Target, the CRISPR-associated endoribonuclease Cas2 from Clostridiaceae: MIKGIVAYDITNNRYRNRLSKILENYAQRVQYSLFEFELPQDVHNKMLQDIEKLYRSYITYAYNAGNVDELTKSIRIYYMCEGCINKRLIYDYGKGDKKDKFII

Starting antibody Fv, numbered sequentially along each chain: VH: EVQLQQSGAELVKPGASVKLSCTASGFTYTNHRTHWVKQRPEQGLEWIGRIDQKNGETKYDPKFQGKATITADTSSNSAYLQLSSLTSEDTAVYYCSRDDLNSNLEYWGQGTLVTVSA VL: DIQMTQSPSSLSASLGGKVTITCKASQDIGYLLAWYQHKPGKGPRLLIHYVKYLQPGIPSRFSGSGSGRDYSFSISNLEPEDIATYYCLQRRGTSTFGGGTKLEIK

This is the structural model for those sequences.
């Protein structure tokens, strides 16, 4: 199983929504623009193909529109070892996860 | 571990509405979508739709648009299926399910029988 | 919407034998396919996810394969407890069950 996160800062509503829908097939949304995944290798490769196809479409659109700001936006994928994901810390009001939380 | 408890059997008249409940315990950080599935005698399983327990976003199979309404209450860890304008075709067992880390329907409730009878 | 065509609708086989069930999607579902066992009076049971990965506690005599639009599920060394109806489920976007395959053992 390949474990990791996908983070993005895409501001265009249409492309951001399309990316979100792709990621919902493969991963759990944990924040607005942050997804966690745990996938077999062949499924992970399919997710990467879907993301790349969308990103190429987005960059083509942004380039043709002359939108310099959108050309600075990216999608980042970070991988975690099996033991490392179990060490994550989550601060969340009222969440019942057994990780640490702080209420001030 | 996730456990799902569904509300009891319902006997209802045609044209009425019914609301079924599904309450989770042992719920983890990543088990936040509830699905509803219809099973009629001698028919297959049909996916009705799902709801994200945290943000309330829903998706439906087009066959159930207008028939089914899925809602959630995060404070009680519950999801609800409302069926409207009941007909004999709505007589079925209705299951709730929570997805796992891989977005599969891994956890299942015991089922709720709805009988629509004049 | 993605349609799933599951074949056959029913099977009869001998103990110790092997059966194969297929599902065909109306479009590419990108390995987003699972297999379920359903017995009367019980909720469905997840057997295989992502086409070929067995759930914990599922015997290795269950297997799956496929890609794109075409997927297969097999049970080898059939046992009496395998009498059930089997379903594929696609989950790209929305979800769709196949029509089901009722397995009987002679």
């Amino acid at each position: 199983m390949i474990k990791g996160i996908v983070a993005y800062d895409i501001t265009n509503n249409r492309y951001r929504n399309r990316l979100s829908k792709i990621l919902e097939n493969y991963a759990q949304r944990v924040q607005y623009s942050l997804f966690e995944f745990e996938l077999p290798q062949d499924v992970h490769n399919k997710m990467l193909q879907d993301i790349e196809k969308l990103y190429r479409s987005y960059i083509t659109y942004a380039y043709n529109a002359g939108n310099v700001d959108e050309l600075t936006k990216s999608i980042r994928i970070y991988y975690m070892c099996e033991g490392c994901i179990n060490k994550r810390l989550i601060y969340d009001y009222g969440k019942g996860d057994k990780k640490d939380k702080f209420i001030i | 571990e996730v456990q799902l408890q569904q509300s009891g059997a319902e006997l209802v008249k045609p044209g009425a509405s019914v609301k079924l409940s599904c309450t989770a315990s042992g719920f983890t950080y990543t088990n936040h979508r509830t699905h509803w599935v219809k099973q009629r005698p001698e028919q297959g399983l049909e996916w009705i739709g799902r709801i994200d327990q945290k943000n309330g976003e829903t998706k439906y199979d087009p066959k159930f648009q207008g028939k089914a309404t899925i809602t959630a209450d995060t404070s009680s860890n519950s999801a609800y299926l409302q069926l409207s304008s009941l007909t004999s075709e709505d007589t079925a067992v209705y299951y709730c399910s929570r997805d796992d880390l891989n977005s599969n329907l891994e956890y299942w409730g015991q089922g709720t029988l709805v009988t629509v009878s004049a | 919407d993605i349609q799933m065509t599951q074949s056959p609708s029913s099977l009869s086989a001998s103990l110790g034998g092997k059966v194969t069930i297929t599902c065909k999607a109306s479009q590419d579902i990108g390995y987003l396919l699972a297999w379920y066992q359903h017995k009367p009076g019980k909720g469905p049971r997840l057997l295989i996810h992502y086409v070929k990965y067995l759930q914990p506690g599922i015997p290795s005599r269950f297997s799956g394969s496929g890609s794109g639009r075409d997927y297969s599920f097999s049970i080898s060394n059939l046992e009496p407890e395998d009498i059930a109806t089997y379903y594929c489920l696609q989950r790209r976007g929305t979800s769709t069950f196949g029509g089901g395959t009722k397995l009987e053992i002679k």

All structures and changes in binding described here were computed, and none was measured.

## Design 1

VH Y29F with VL Y31A was predicted to be deleterious relative to the starting antibody. In CDR-L1, VL Tyr31 had rested against the target's Val43, which alanine may be too short to reach. VH Tyr29 had only grazed the target's Arg88 and Asp97. The variant could not be placed reliably, so its new contacts were unknown.

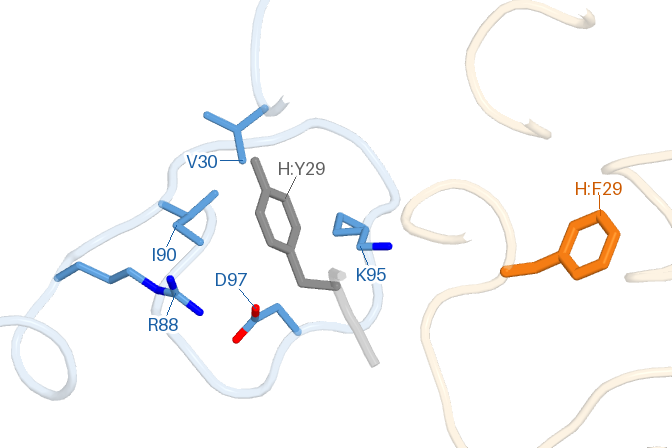
VH Y29F overlaid on the starting complex near target Arg88 and Asp97, with the old side chain gray, the new one orange and target residues blue. Here and below, any dashes link polar atoms that lie close in one sampled model; the discussion ignores those that don't recur across predictions.

## Design 2

Combining VH T28N, VH S103Y and VL R91A was expected to hurt badly. No dependable binding mode emerged. Alanine removed the CDR-L3 side chain that had hydrogen-bonded to the backbone of target Asn25, and tyrosine may have crowded CDR-H3 where serine had skimmed target Ala27 and Gln28. VH Thr28 had made no lasting contact.

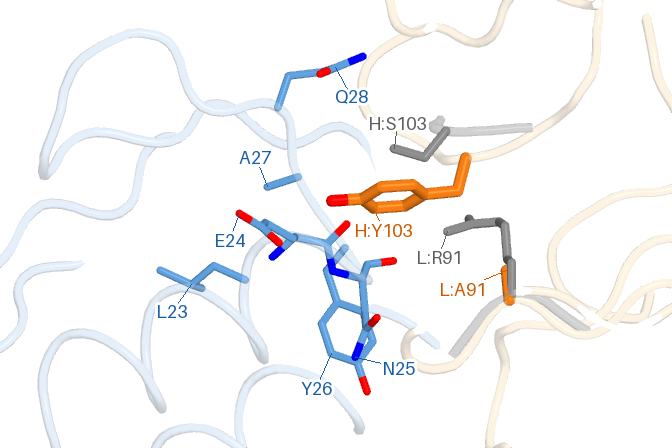
VH S103Y and VL R91A overlaid on the starting complex beside target Asn25, Ala27 and Gln28.

## Design 3

With VH Y29H, VL Y31Q and VL R91Y, the antibody was expected to be a much weaker binder. The side chains that had met target Val43 and Asn25 were both replaced, as was the peripheral VH Tyr29. The losses might have compounded, but the modelled complex was too uncertain to tell.

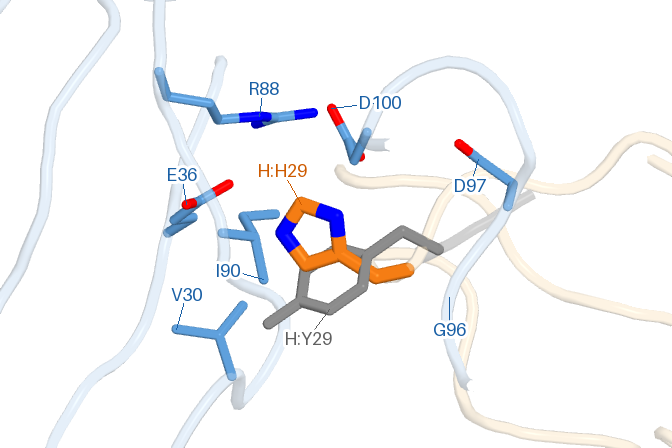
VH Y29H near target Arg88 and Asp97.

## Design 4

VL D28E, Y50W and R91D together were predicted to be neutral. In CDR-L2, VL Trp50 covered target Leu39, Pro40 and Val43 as tyrosine had, suggesting that this hydrophobic patch accepts either ring. The antibody shifted, losing salt bridges to target Lys46 and Asp50 and the hydrogen bond to Asn25. New contacts, from VH Leu101 to target Gln28 and VL Tyr31 to target Asp42, may have compensated. The starting antibody remained the current lead.

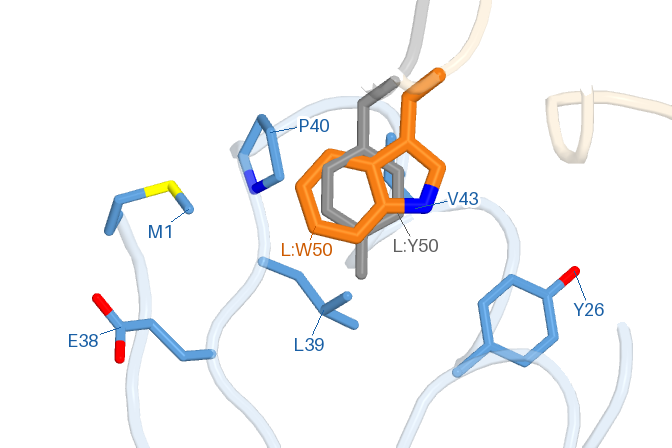
VL Y50W with target Leu39, Pro40 and Val43.

## Design 5

VH Y29F, VH N102L and VL G30S were expected to hurt considerably. The antibody had no well-defined position on the target. All three original residues had lain at the fringe of the interface, so their contacts did not explain the result.

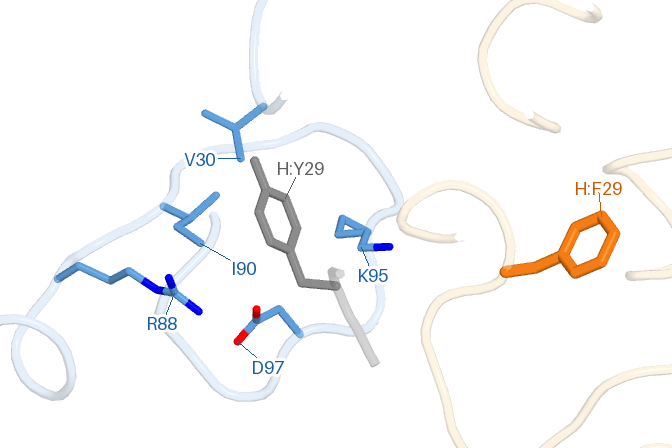
VH Y29F overlaid on the starting complex near target Val30, Arg88 and Asp97.

## Design 6

The combination of VH L101I, VL L32V and VL Y50G was predicted to be strongly deleterious. Glycine removed the ring over target Leu39, Pro40 and Val43, while valine shortened the side chain against target Asn25 and Tyr26. Lost hydrophobic packing was a plausible cause, though no reliable complex was obtained. VH Leu101 had made only glancing contacts.

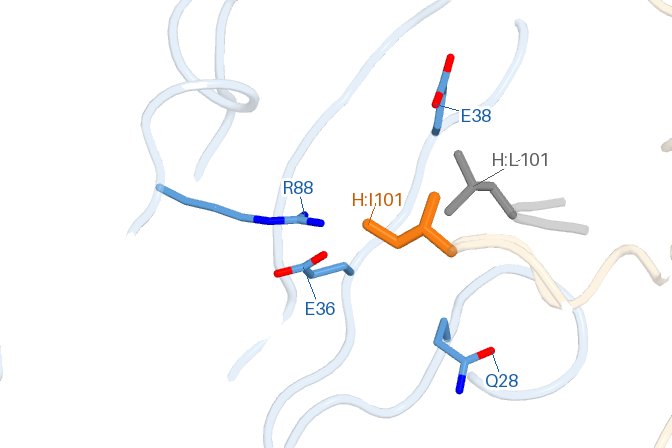
VH L101I near target Gln28 and Glu38.

## Design 7

VL K52Y with VL R92T was expected to make little difference. VL Tyr52 replaced a salt bridge to target Asp42 with a hydrogen bond. VL Thr92 gave up the salt bridge to target Asp50, but also removed a positive charge near target Lys46, so the effects may have cancelled. Neither mutation was kept.

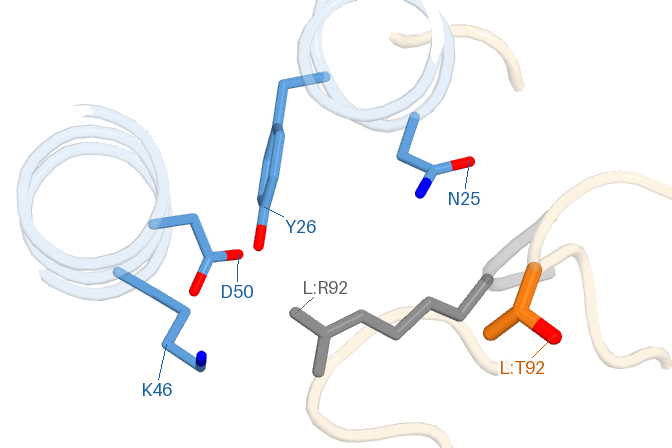
VL R92T near target Asn25, Lys46 and Asp50.

## Design 8

VH T34V, N55F and N102L were expected to help, and this design became the current lead. In CDR-H2, VH Asn55 had made no lasting contact, whereas phenylalanine lay along target Arg29, Val30, Gln31 and Tyr32, a strand and the start of a loop. VH Leu102 settled against target Glu38, and VH Arg33 gained a hydrogen bond to the backbone of target Glu24. VH Val34 stayed clear of the target. The added buried surface probably mattered, although no mutation was tested alone.

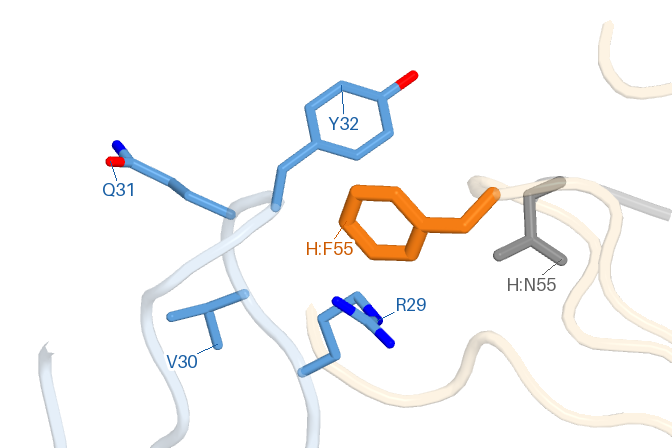
VH N55F with target Arg29, Val30, Gln31 and Tyr32.

## Design 9

VL G30V, Y31W and L32I were expected to give a far weaker binder than the current lead. The model found no convincing placement. Two beta-branched residues and a larger ring in succession may have distorted CDR-L1, which had fitted against the helical target residues Asn25, Tyr26 and Val43.

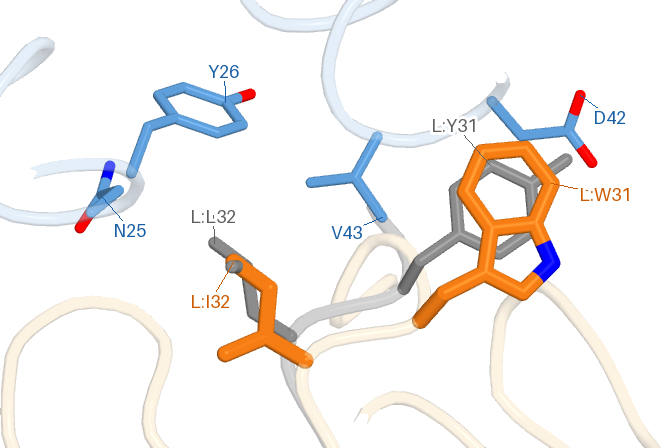
VL Y31W and L32I near target Asn25, Tyr26 and Val43.

## Design 10

For VH T30I and H32T, the predicted effect was neutral. In CDR-H1, VH Ile30 made a backbone hydrogen bond to target Gln28, while VH Thr32 brushed that residue as histidine had brushed target Arg29. Neither new side chain found much to grip, and the current lead was retained.

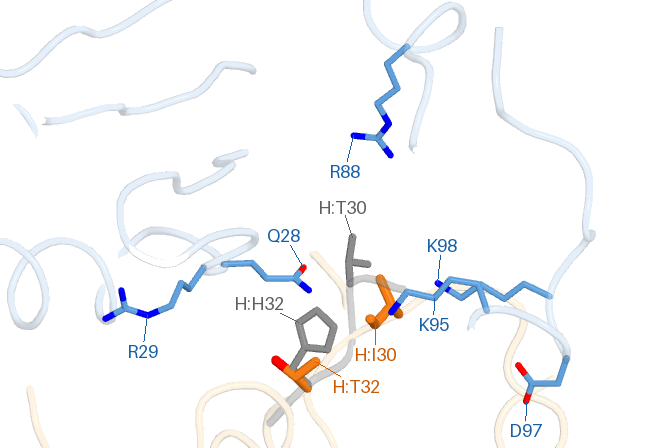
VH T30I and H32T near target Gln28 and Arg29.

## Design 11

VL D28E paired with VL L32W was predicted to be highly deleterious. The binding mode became uncertain. D28E had been part of the neutral design 4, so suspicion fell more on tryptophan, which may not fit where leucine had nestled against target Asn25 and Tyr26.

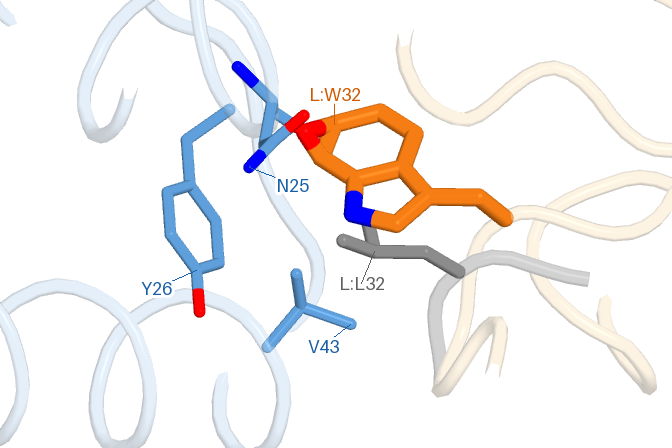
VL L32W beside target Asn25 and Tyr26.

## Design 12

VH E57L and VL G93H were predicted to be beneficial, and both entered the current lead. VH Glu57 had formed a salt bridge with target Arg29 but sat close to the like-charged target Glu24. Leucine packed against Arg29 instead, presumably relieving the repulsion. VL His93 kept the backbone hydrogen bond to target Asn25 and added a ring against Lys21 on the same helix. Elsewhere, VL Tyr53 gained packing on target Asp42, and VL Arg92 lost its salt bridge to target Asp50.

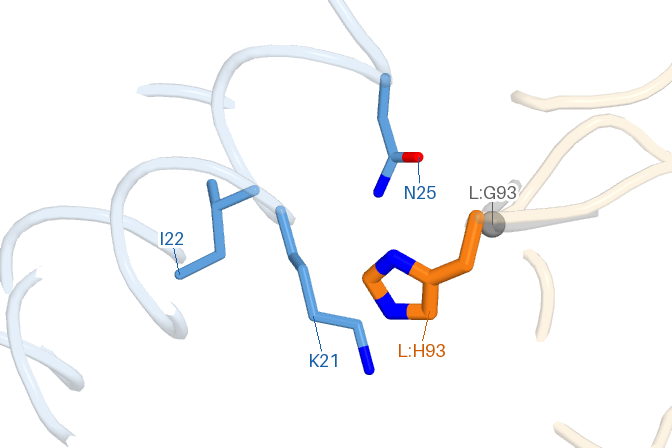
VL G93H with target Lys21, Ile22 and Asn25.

## Design 13

With VH R33N, L57P and D99R, a weaker binder was expected. None of the new residues engaged the target. The hydrogen bond from VH Arg33 to the backbone of target Glu24 disappeared, as did the packing of VH Leu57 on target Arg29 and of VH Leu102 on target Met1 and Glu38. Recovering the salt bridge to target Asp50 apparently did not offset this.

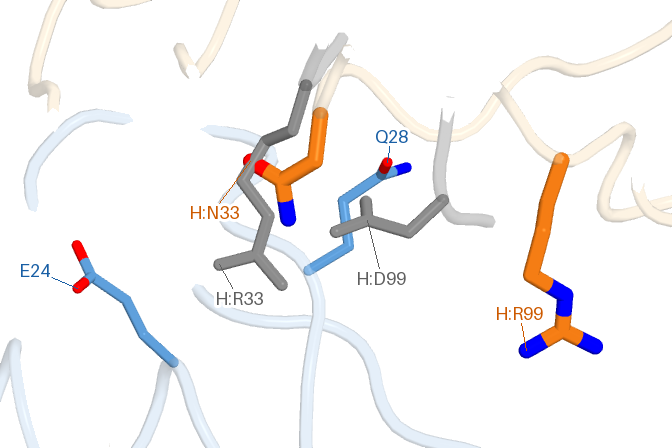
VH R33N and D99R near target Glu24 and Gln28.

## Design 14

VH K54V with VL Y53M was expected to hurt severely. Valine could not replace the salt bridge from VH Lys54 to target Asp92. Methionine lacked the ring and hydroxyl with which VL Tyr53 had covered target Pro40 and hydrogen-bonded to Asp42. Either loss could have mattered, and the variant's own contacts could not be established.

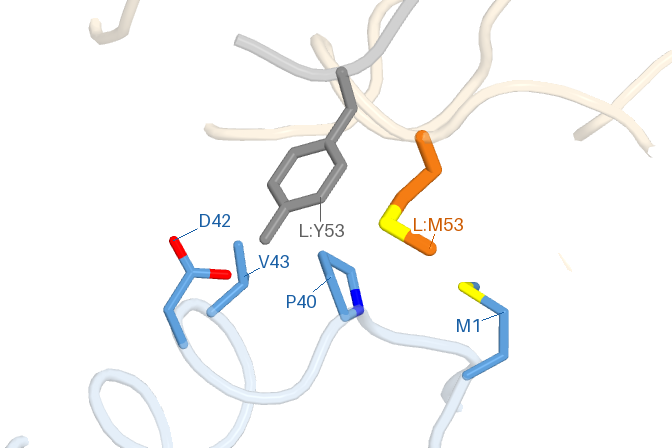
VL Y53M near target Pro40 and Asp42.

## Design 15

VH G26R and K54Y were predicted to be strongly deleterious. Neither new side chain held on to the target, and the salt bridge to target Asp92 was lost, although VH Asn31 and Leu101 picked up contacts. Together with design 14, this suggested that the acidic loop residue needs a positive partner at VH position 54.

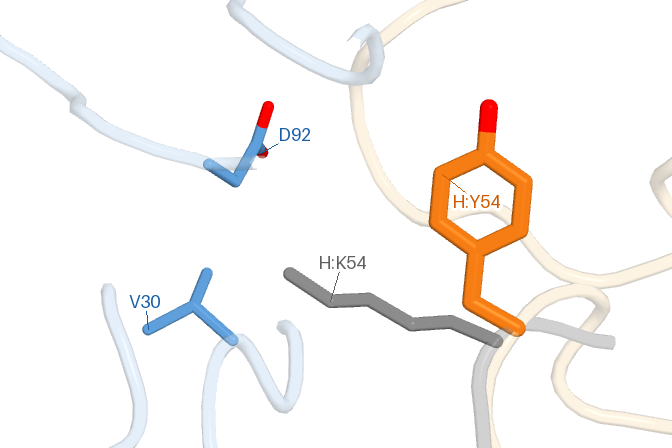
VH K54Y near target Val30 and Asp92.

## Design 16

VH S103R, VH L105K and VL I29V were expected to give a stronger binder, which became the current lead. VH Ser103 had only skimmed target Asn25 to Ala27. With the antibody repositioned, arginine reached target Asp97 and Asp100, forming salt bridges that probably outweighed repulsion from the nearby target Arg88. VH Leu102 left target Met1 and Glu38 for Gln28, and VH Asn31 and Leu101 packed on target Gln28 and Ala27, respectively. The other two mutations made no lasting contact, though they may have influenced the shift.

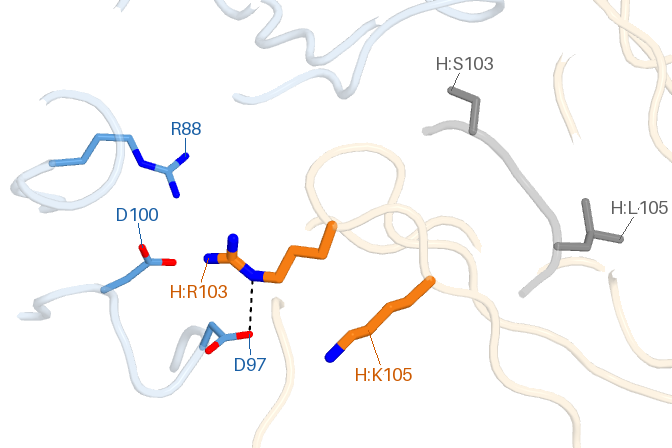
VH S103R and L105K with target Arg88, Asp97 and Asp100, the earlier antibody overlaid on the new complex.

## Design 17

VH D100S, VH R103Y and VL R91Y were expected to hurt. VH Tyr103 hydrogen-bonded to target Arg88 but could not replace the salt bridges to target Asp97 and Asp100. The other two positions remained marginal contacts, which pointed to the lost positive charge in CDR-H3. Packing of VH Asn31 on target Gln28 and VL Tyr50 on target Pro40 also lapsed.

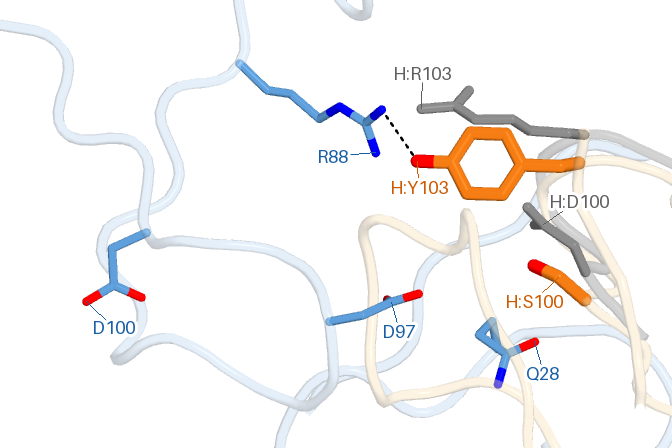
VH R103Y and D100S near target Gln28, Arg88, Asp97 and Asp100.

## Design 18

VH F55N with VH L101I was predicted to be deleterious. The restored asparagine touched only target Arg29 of the stretch that phenylalanine had covered, and the neighbouring VH Lys54 and Leu57 lost their contacts, suggesting that the ring had steadied CDR-H2. VH Ile101 still packed on target Ala27 but lost the backbone hydrogen bond to Gln28, so it may have shared the cost.

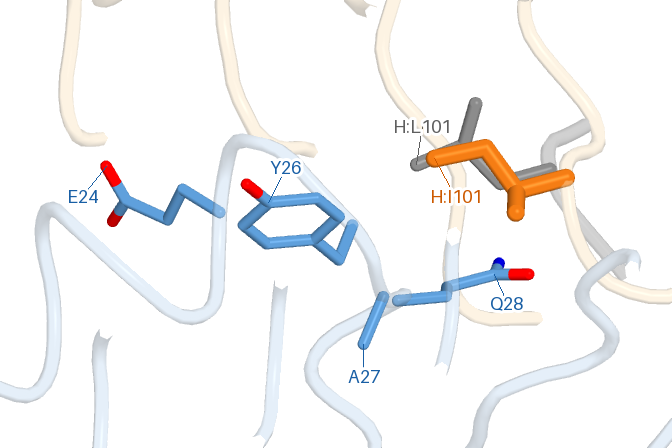
VH L101I near target Ala27 and Gln28.

## The final design and what the target favors

Design 16 was the best overall and was expected to be a far stronger binder than the starting antibody, with a confidently modelled interface. It carried VH T34V, N55F, E57L, N102L, S103R and L105K, with VL I29V and G93H.

Final sequences: VH: EVQLQQSGAELVKPGASVKLSCTASGFTYTNHRVHWVKQRPEQGLEWIGRIDQKFGLTKYDPKFQGKATITADTSSNSAYLQLSSLTSEDTAVYYCSRDDLLRNKEYWGQGTLVTVSA VL: DIQMTQSPSSLSASLGGKVTITCKASQDVGYLLAWYQHKPGKGPRLLIHYVKYLQPGIPSRFSGSGSGRDYSFSISNLEPEDIATYYCLQRRHTSTFGGGTKLEIK

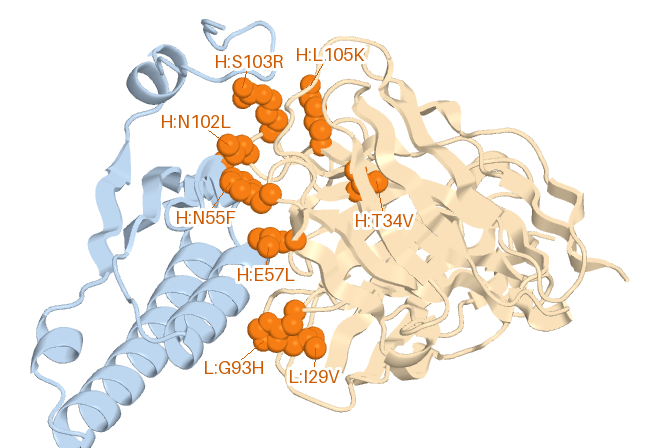
The final complex, with the target pale blue, the antibody pale orange and side chains that differ from the start as orange spheres.

Because mutations came in groups, the preferences at single positions remained inferences. On the heavy chain, the predictions favored nonpolar packing along the target's strands: an aromatic ring at VH 55 over Arg29 to Tyr32, leucine at VH 57 against Arg29, and leucines at VH 101 and 102 against Ala27, Gln28, Glu36 and Phe37. They also favored positive partners for the target's acidic residues, with VH Lys54 at Asp92, VH Arg103 at Asp97 and Asp100, and VH Arg33, Arg50 and Lys59 around Glu24.

On the light chain, the predictions favored aromatics at VL 31, 50 and 53 over target Leu39, Pro40, Asp42 and Val43, with hydrogen-bond donors for Asp42. Target Asn25 and Tyr26 were suited by leucine at VL 32, and target Lys21 and Asn25 by histidine at VL 93. The salt bridges to target Lys46 and Asp50 appeared dispensable.

The predictions argued against stripping out those aromatic rings, changing the size or branching of VL Leu32, leaving an acidic side chain near target Glu24, and removing the positive charges that faced the target's acidic loop.